# Mutating a minibinder against an acetyltransferase domain containing protein

Target, an acetyltransferase domain containing protein: MGIVVRRITCREAWENPAWPKIVKEYGEDVRYPDLEPDPDYQEYLWLEIKGTLHSVGAFDDDRLVGFVNYVTTTIPHFKAKRLASSESLWVDLDYRKGGVGRALIEAAERFAKEDGCYGFYWGVKKGTRAEKLFEKVATPMNVLFWKKL

Starting minibinder: GIGDEEIAEKVRRALKELSESKDPIERLIAQHVLTFLEEAVSGGPGAEEAEEALRGFVKYHEAFPETFEKEKEEWEALVELLKELLA

Computed backbone of the complex, before any changes:
Amino acid sequence: MGIVVRRITCREAWENPAWPKIVKEYGEDVRYPDLEPDPDYQEYLWLEIKGTLHSVGAFDDDRLVGFVNYVTTTIPHFKAKRLASSESLWVDLDYRKGGVGRALIEAAERFAKEDGCYGFYWGVKKGTRAEKLFEKVATPMNVLFWKKL
Amino acid sequence: GIGDEEIAEKVRRALKELSESKDPIERLIAQHVLTFLEEAVSGGPGAEEAEEALRGFVKYHEAFPETFEKEKEEWEALVELLKELLA
Repeated sequence: MGIVVRRITCREAWENPAWPKIVKEYGEDVRYPDLEPDPDYQEYLWLEIKGTLHSVGAFDDDRLVGFVNYVTTTIPHFKAKRLASSESLWVDLDYRKGGVGRALIEAAERFAKEDGCYGFYWGVKKGTRAEKLFEKVATPMNVLFWKKL
Repeated sequence: GIGDEEIAEKVRRALKELSESKDPIERLIAQHVLTFLEEAVSGGPGAEEAEEALRGFVKYHEAFPETFEKEKEEWEALVELLKELLA
């Protein structure tokens, strides 16, 4: 019955039966004008092994129905503060009204805190349900602009 | 310690063998860990950070055993050598 939320690896996500659906749905979610998603799987694995990239998955039985990836780093501007920053957040369309997204966010924040992170930057696409969620639970700090060079 | 050349050479050889794994994920992992090892033993300006990456890898292996299932026994032997090197 319940959704299980836990740490996962890139390999676990990529080998999940849901992965082809995930690639299609997430690819549509993150498309920018003039920038097509083309994930570099080797780089994801490199960052994971370095301890920079972390992944959390939500499972309905064995099916991956949501995930979050975040990176951790220290930034010289904030000496001695380890920070987490979202890299991706996805929830299966059929599960978007059942609290899976909130459960993923809360788990990622808990895991990042356990890993010594002081704070968590969440990036979300403008105009989405996720933006409205974060307006309630976090401080808007920055805007991100895209400009092709 | 990380300066133990005999243990470091054993770790290097084990990683080179794992870098020939038929499993593409475990092959890439081995190549990445080999990069950490070479930087850690170099004495250069990335060595301390690379040593921390090796310590992180030991924890990663413990946390996610299914990632290493195809070459399970070789990874277990490697990690024991790596723990000895990092001691």

All structures and binding outcomes here are computer predictions, not measurements.

## Round 1: I25V and V33I

Pairing I25V with V33I is predicted to impair binding. In the starting binder, both positions lie in helix 2, where Ile25 packs against the target's Arg11 and Trp14, and Val33 grazes its Ile49. One mutation removes a carbon and the other adds one. The variant has no reliable pose, so contacts cannot show which is responsible. The starting design stays.

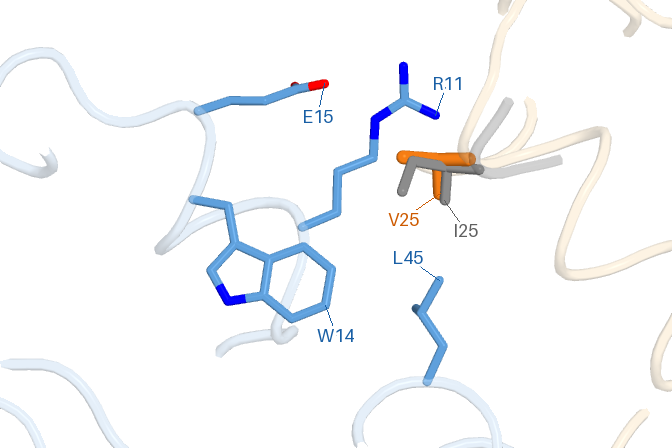
I25V near target Arg11, Trp14, Glu15 and Leu45, with the old side chain gray, the new one orange and target residues blue. In every panel, a dashed line is a polar contact in that particular model; only those that persist from model to model count as bonds in the text.

## Round 2: V33I and F57Q

If the binder takes on V33I and F57Q, its engagement with the target will likely be severely impaired. Val33 and Phe57, the latter in helix 3, both brush the target's Ile49. Again, no dependable pose emerges. V33I is common to both setbacks, which makes it a suspect, but it has not been tested alone. Neither mutation is kept.

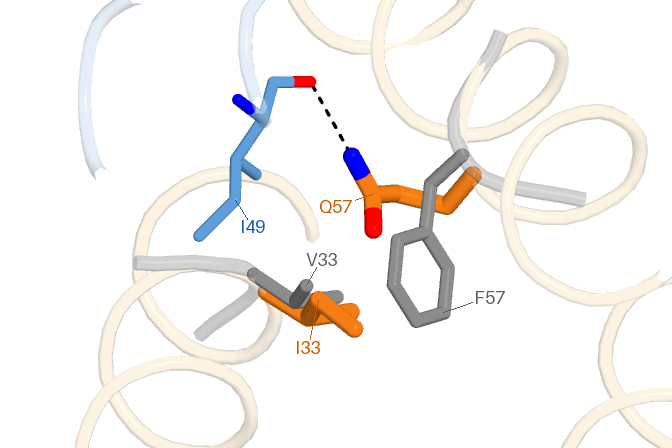
F57Q and V33I beside target Ile49.

## Round 3: H32F

The predicted effect of H32F on binding, judged against the best design so far, is a large improvement. His32, in helix 2, packs against the target's Trp46 and Ile49. Phenylalanine keeps both and also reaches Gln42 and Leu45, probably because a larger, nonpolar ring suits this mostly hydrophobic face of the target's helix.

The binder also gains a backbone hydrogen bond from Phe57 to target Ile49, while Glu26 and Thr67 lose polar links to target Arg11. H32F is carried forward.

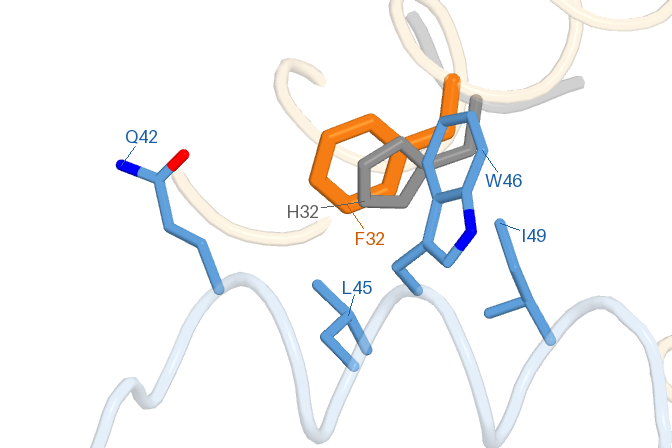
H32F among target Gln42, Leu45, Trp46 and Ile49.

## Round 4: E71D

The computed affinity with E71D roughly equals that of the best design so far. The mutation shortens an acidic side chain in a binder loop, and neither version makes lasting contact with the target. It is not kept.

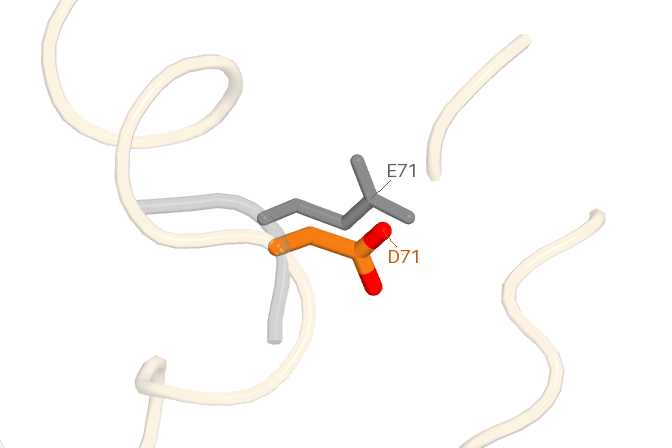
E71D, with no target residue near enough to draw.

## Round 5: T35V

The T35V variant is predicted to perform on par with the best design so far. Valine resembles threonine in shape, with a methyl replacing the hydroxyl. Both pack against the target's Trp46 from helix 2, so the hydroxyl appears dispensable. The design stays as it is.

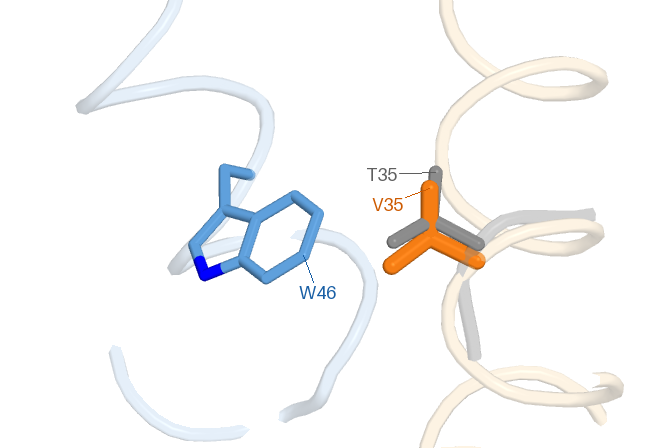
T35V beside target Trp46.

## Round 6: F32R and A53E

Together, F32R and A53E are expected to weaken binding. Arg32 forms a salt bridge with the target's Glu43 and still touches Trp46, but gives up Gln42, Leu45 and Ile49. In helix 3, Glu53 retains alanine's packing on target Lys50, adding a salt bridge to it and a hydrogen bond to Trp46.

Meanwhile, the binder's Phe36 loses target Ile49 and Lys50. The new polar contacts seem not to repay the lost packing, although the two mutations cannot be separated here. Both are dropped.

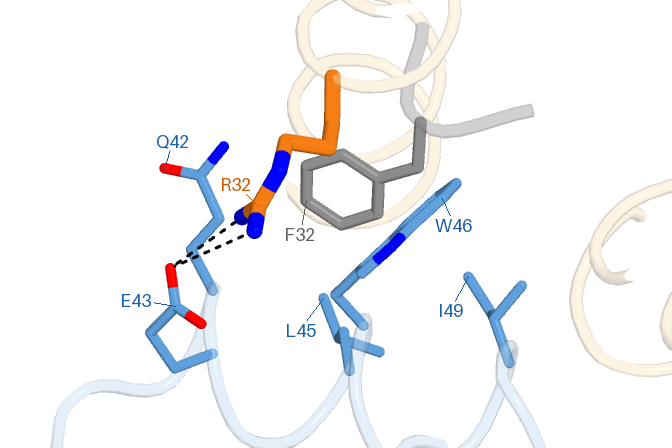
F32R near target Gln42, Glu43, Leu45, Trp46 and Ile49.

## Round 7: I7L

With I7L, the binder's engagement with the target will likely be preserved. The position is in helix 1, where neither isoleucine nor leucine has a steady contact with the target. Ile7 stays.

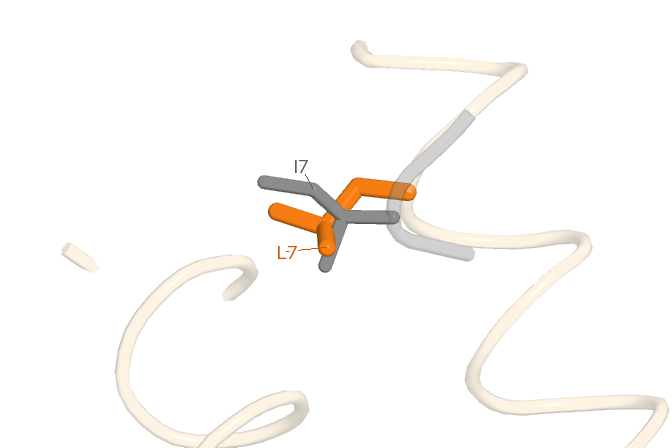
I7L, with no target residue close enough to show.

## Round 8: L28Y and F36K

The modelled effect of L28Y with F36K is a large reduction in binding. Both lie in helix 2. Leu28 packs on the target's Gln42 and Leu45, whereas tyrosine hydrogen-bonds to Gln42 and loses Leu45. Phe36 covers target Trp46, Ile49 and Lys50, but lysine holds none of them.

The binder's Phe32 also loses Leu45, and Thr35 loses Trp46. This widespread loss of hydrophobic packing plausibly explains the result, without singling out either mutation. Neither is kept.

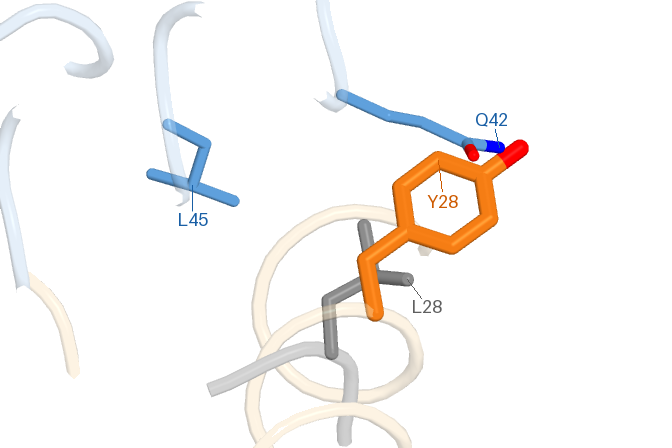
L28Y beside target Gln42 and Leu45.

## Round 9: F32L

The predicted affinity with F32L falls far below that of the best design so far. Leucine keeps the target's Trp46 but misses Gln42, Leu45 and Ile49, and the binder's Ile29 also loses Leu45. Hydrophobicity alone seems insufficient here: the breadth of the flat ring probably matters too. Phe32 stays.

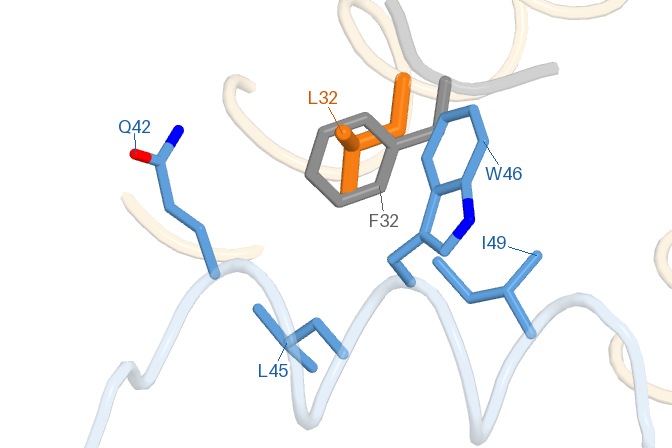
F32L facing target Gln42, Leu45, Trp46 and Ile49.

## Round 10: I25V

In the predictions, the I25V variant performs about as well as the best design so far. Isoleucine and the smaller valine both pack against the target's Arg11. This adds to the suspicion on V33I in round 1, although that round used the binder with His32. Ile25 is retained.

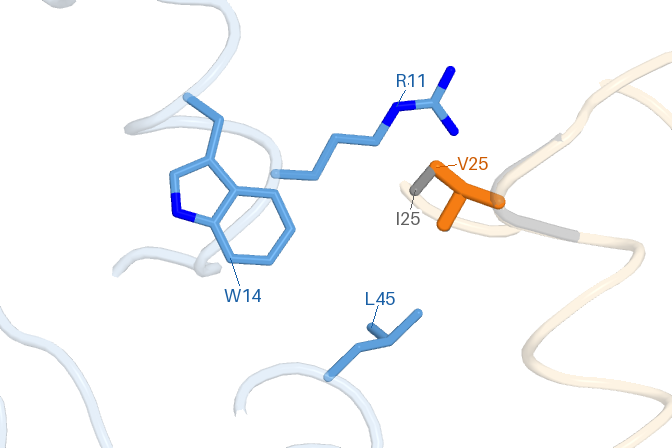
I25V near target Arg11, Trp14 and Leu45.

## Round 11: D23Y and F57Q

Combining D23Y and F57Q is predicted to impair binding. Asp23, in a binder loop, forms a salt bridge with the target's Arg11, while the uncharged tyrosine finds no steady partner. Gln57, like Phe57, hydrogen-bonds to the backbone of target Ile49.

The binder's Glu26 and Thr67 regain links to Arg11, but Thr35 loses target Trp46. Losing the Asp23 salt bridge is a plausible cause, yet F57Q also appeared in round 2 and cannot be cleared. Both are dropped.

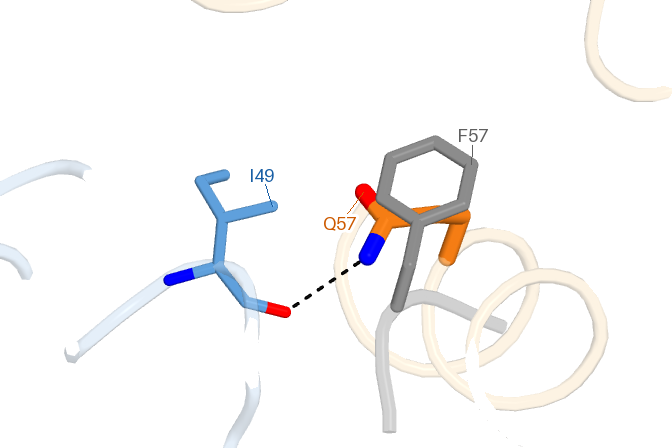
F57Q beside target Ile49.

## Round 12: T35V and G56N

If the binder takes on T35V and G56N, its engagement with the target will likely be enhanced. Val35 packs on the target's Trp46, as threonine does. Gly56, in helix 3, has no side chain and only skims target Ile49 and Lys50. Asparagine hydrogen-bonds to the Lys50 backbone and packs against Gly51, just past the end of the target's helix.

Helix ends often expose backbone groups that an amide can satisfy. Since T35V alone is neutral in round 5, G56N probably supplies the gain, even as the binder's Phe32 loses Gln42 and Ile49 and Phe57 loses its backbone hydrogen bond. Both mutations are carried forward.

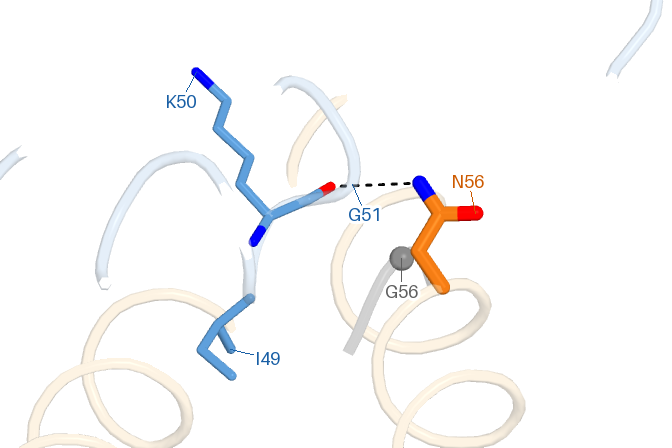
G56N near target Ile49, Lys50 and Gly51.

## Round 13: F32R

Judged against the best design so far, the predicted effect of F32R is a reduction in binding. Phe32 now packs on the target's Leu45 and Trp46, and arginine trades Leu45 for Ile49. The binder's Leu28 also loses Leu45, while Val35 and Phe36 lose Trp46. A flexible, charged side chain seems to unsettle the surrounding packing, suggesting that F32R contributes in round 6 too. Phe32 stays.

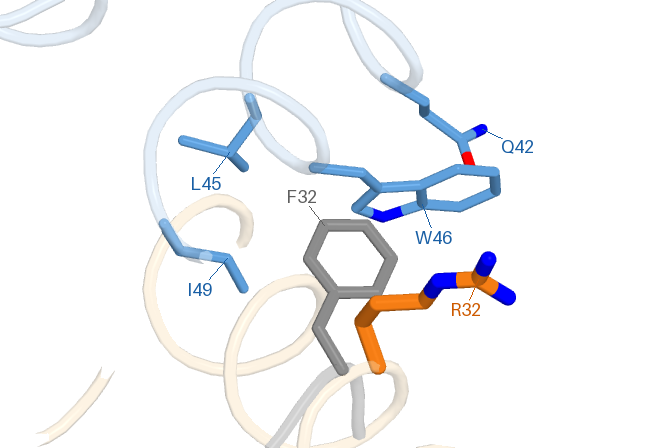
F32R among target Gln42, Leu45, Trp46 and Ile49.

## Round 14: E52K

The affinity predicted for E52K about matches that of the best design so far. The mutation reverses a charge in helix 3, but neither side chain holds a steady contact with the target. Small gains elsewhere make no evident difference, and Glu52 stays.

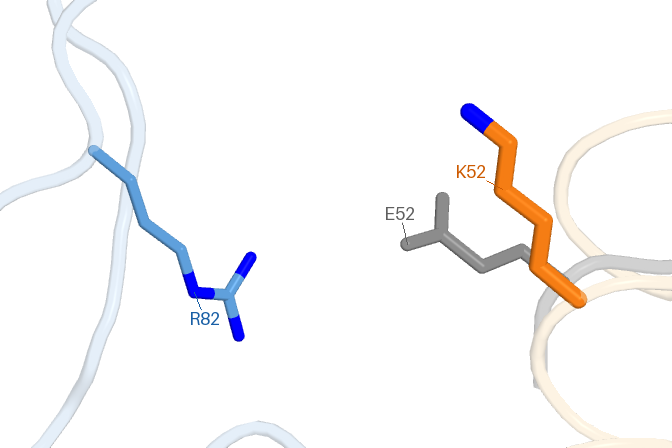
E52K with target Arg82.

## Round 15: F32K

The F32K variant is predicted to perform far worse than the best design so far. Lysine touches the target's Gln42 and Trp46 but loses Leu45, and contacts gained elsewhere do not compensate. The contacts alone hardly explain so large a drop. A likely reason is that a thin, charged chain covers this hydrophobic surface poorly. The mutation is dropped.

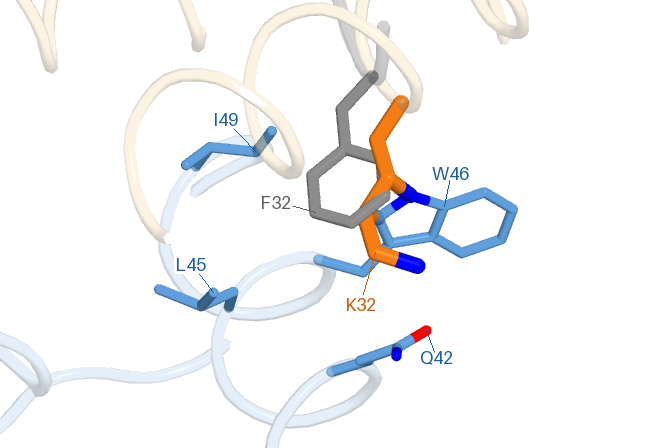
F32K facing target Gln42, Leu45, Trp46 and Ile49.

## Round 16: F36W

F36W is expected to leave binding essentially unchanged. Tryptophan packs on the same target residues as phenylalanine: Trp46, Ile49 and Lys50. The site appears to accept a larger aromatic without rewarding it. Phe36 is retained.

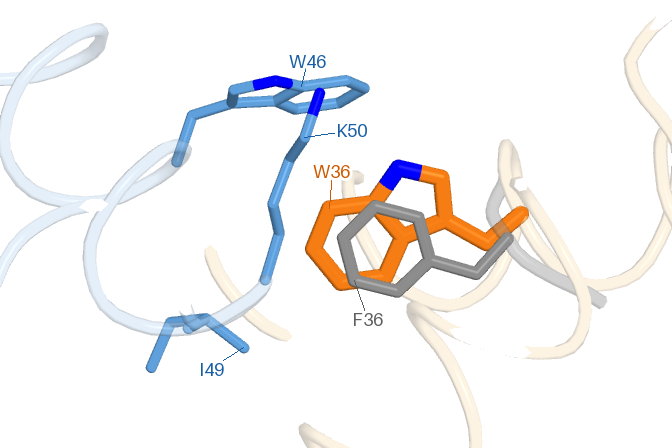
F36W against target Trp46, Ile49 and Lys50.

## Round 17: T67E

If the binder takes on T67E, its engagement with the target will likely be enhanced. In the best design so far, the loop residue Thr67 makes only glancing contact with the target's Thr9 and Arg11. Glutamate packs against both, hydrogen-bonds to Thr9 and forms a salt bridge with Arg11. Its greater reach and negative charge probably account for the gain. T67E is carried forward.

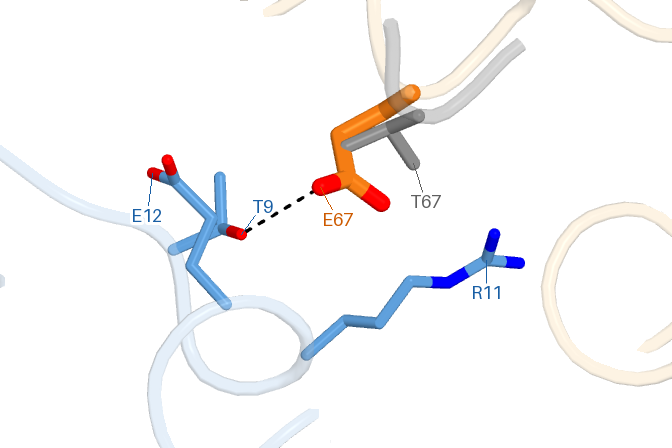
T67E near target Thr9, Arg11 and Glu12.

## The resulting design

The best design overall carries H32F, T35V, G56N and T67E. It is predicted to bind far better than the starting design, with a confidently modelled interface.

Final minibinder: GIGDEEIAEKVRRALKELSESKDPIERLIAQFVLVFLEEAVSGGPGAEEAEEALRNFVKYHEAFPEEFEKEKEEWEALVELLKELLA

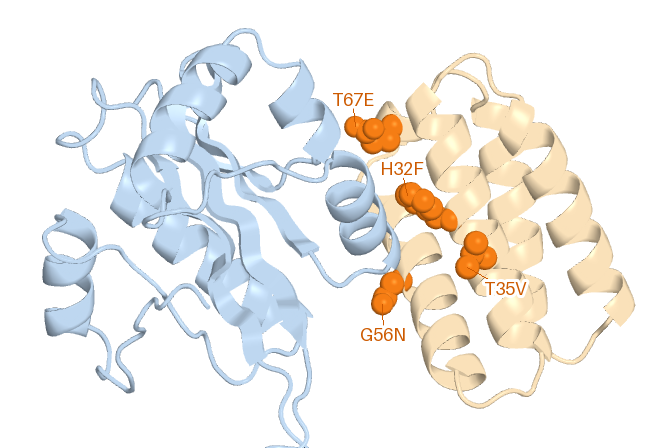
The whole final complex, with the target pale blue, the binder pale orange and side chains that differ from the start as orange spheres.

## What this target wants from a binder

The predictions favor hydrophobic cover for the target's Leu45, Trp46 and Ile49, supplied by binder positions 25, 28, 29, 32, 35 and 36. Phenylalanine is the best residue tried at 32. Position 36 accepts phenylalanine or tryptophan, 35 threonine or valine, and 25 isoleucine or valine.

Around this patch, they favor well-placed polar groups. The binder's Asn56 meets the backbone of target Lys50, and Asp23 and Glu67 pair with target Arg11. The binder's Tyr60 hydrogen-bonds to target Glu48, and Phe64 packs on target Arg7, Ile8 and Thr9, though neither position was varied.

The predictions argue against histidine, leucine, arginine or lysine at 32, and against trading hydrophobic packing for polar contacts. L28Y, F36K, V33I, F57Q, D23Y and A53E warrant caution, but each was tested only in a pair. The mutations tried at binder positions 7, 52 and 71, which lack steady target contacts, bring no predicted benefit.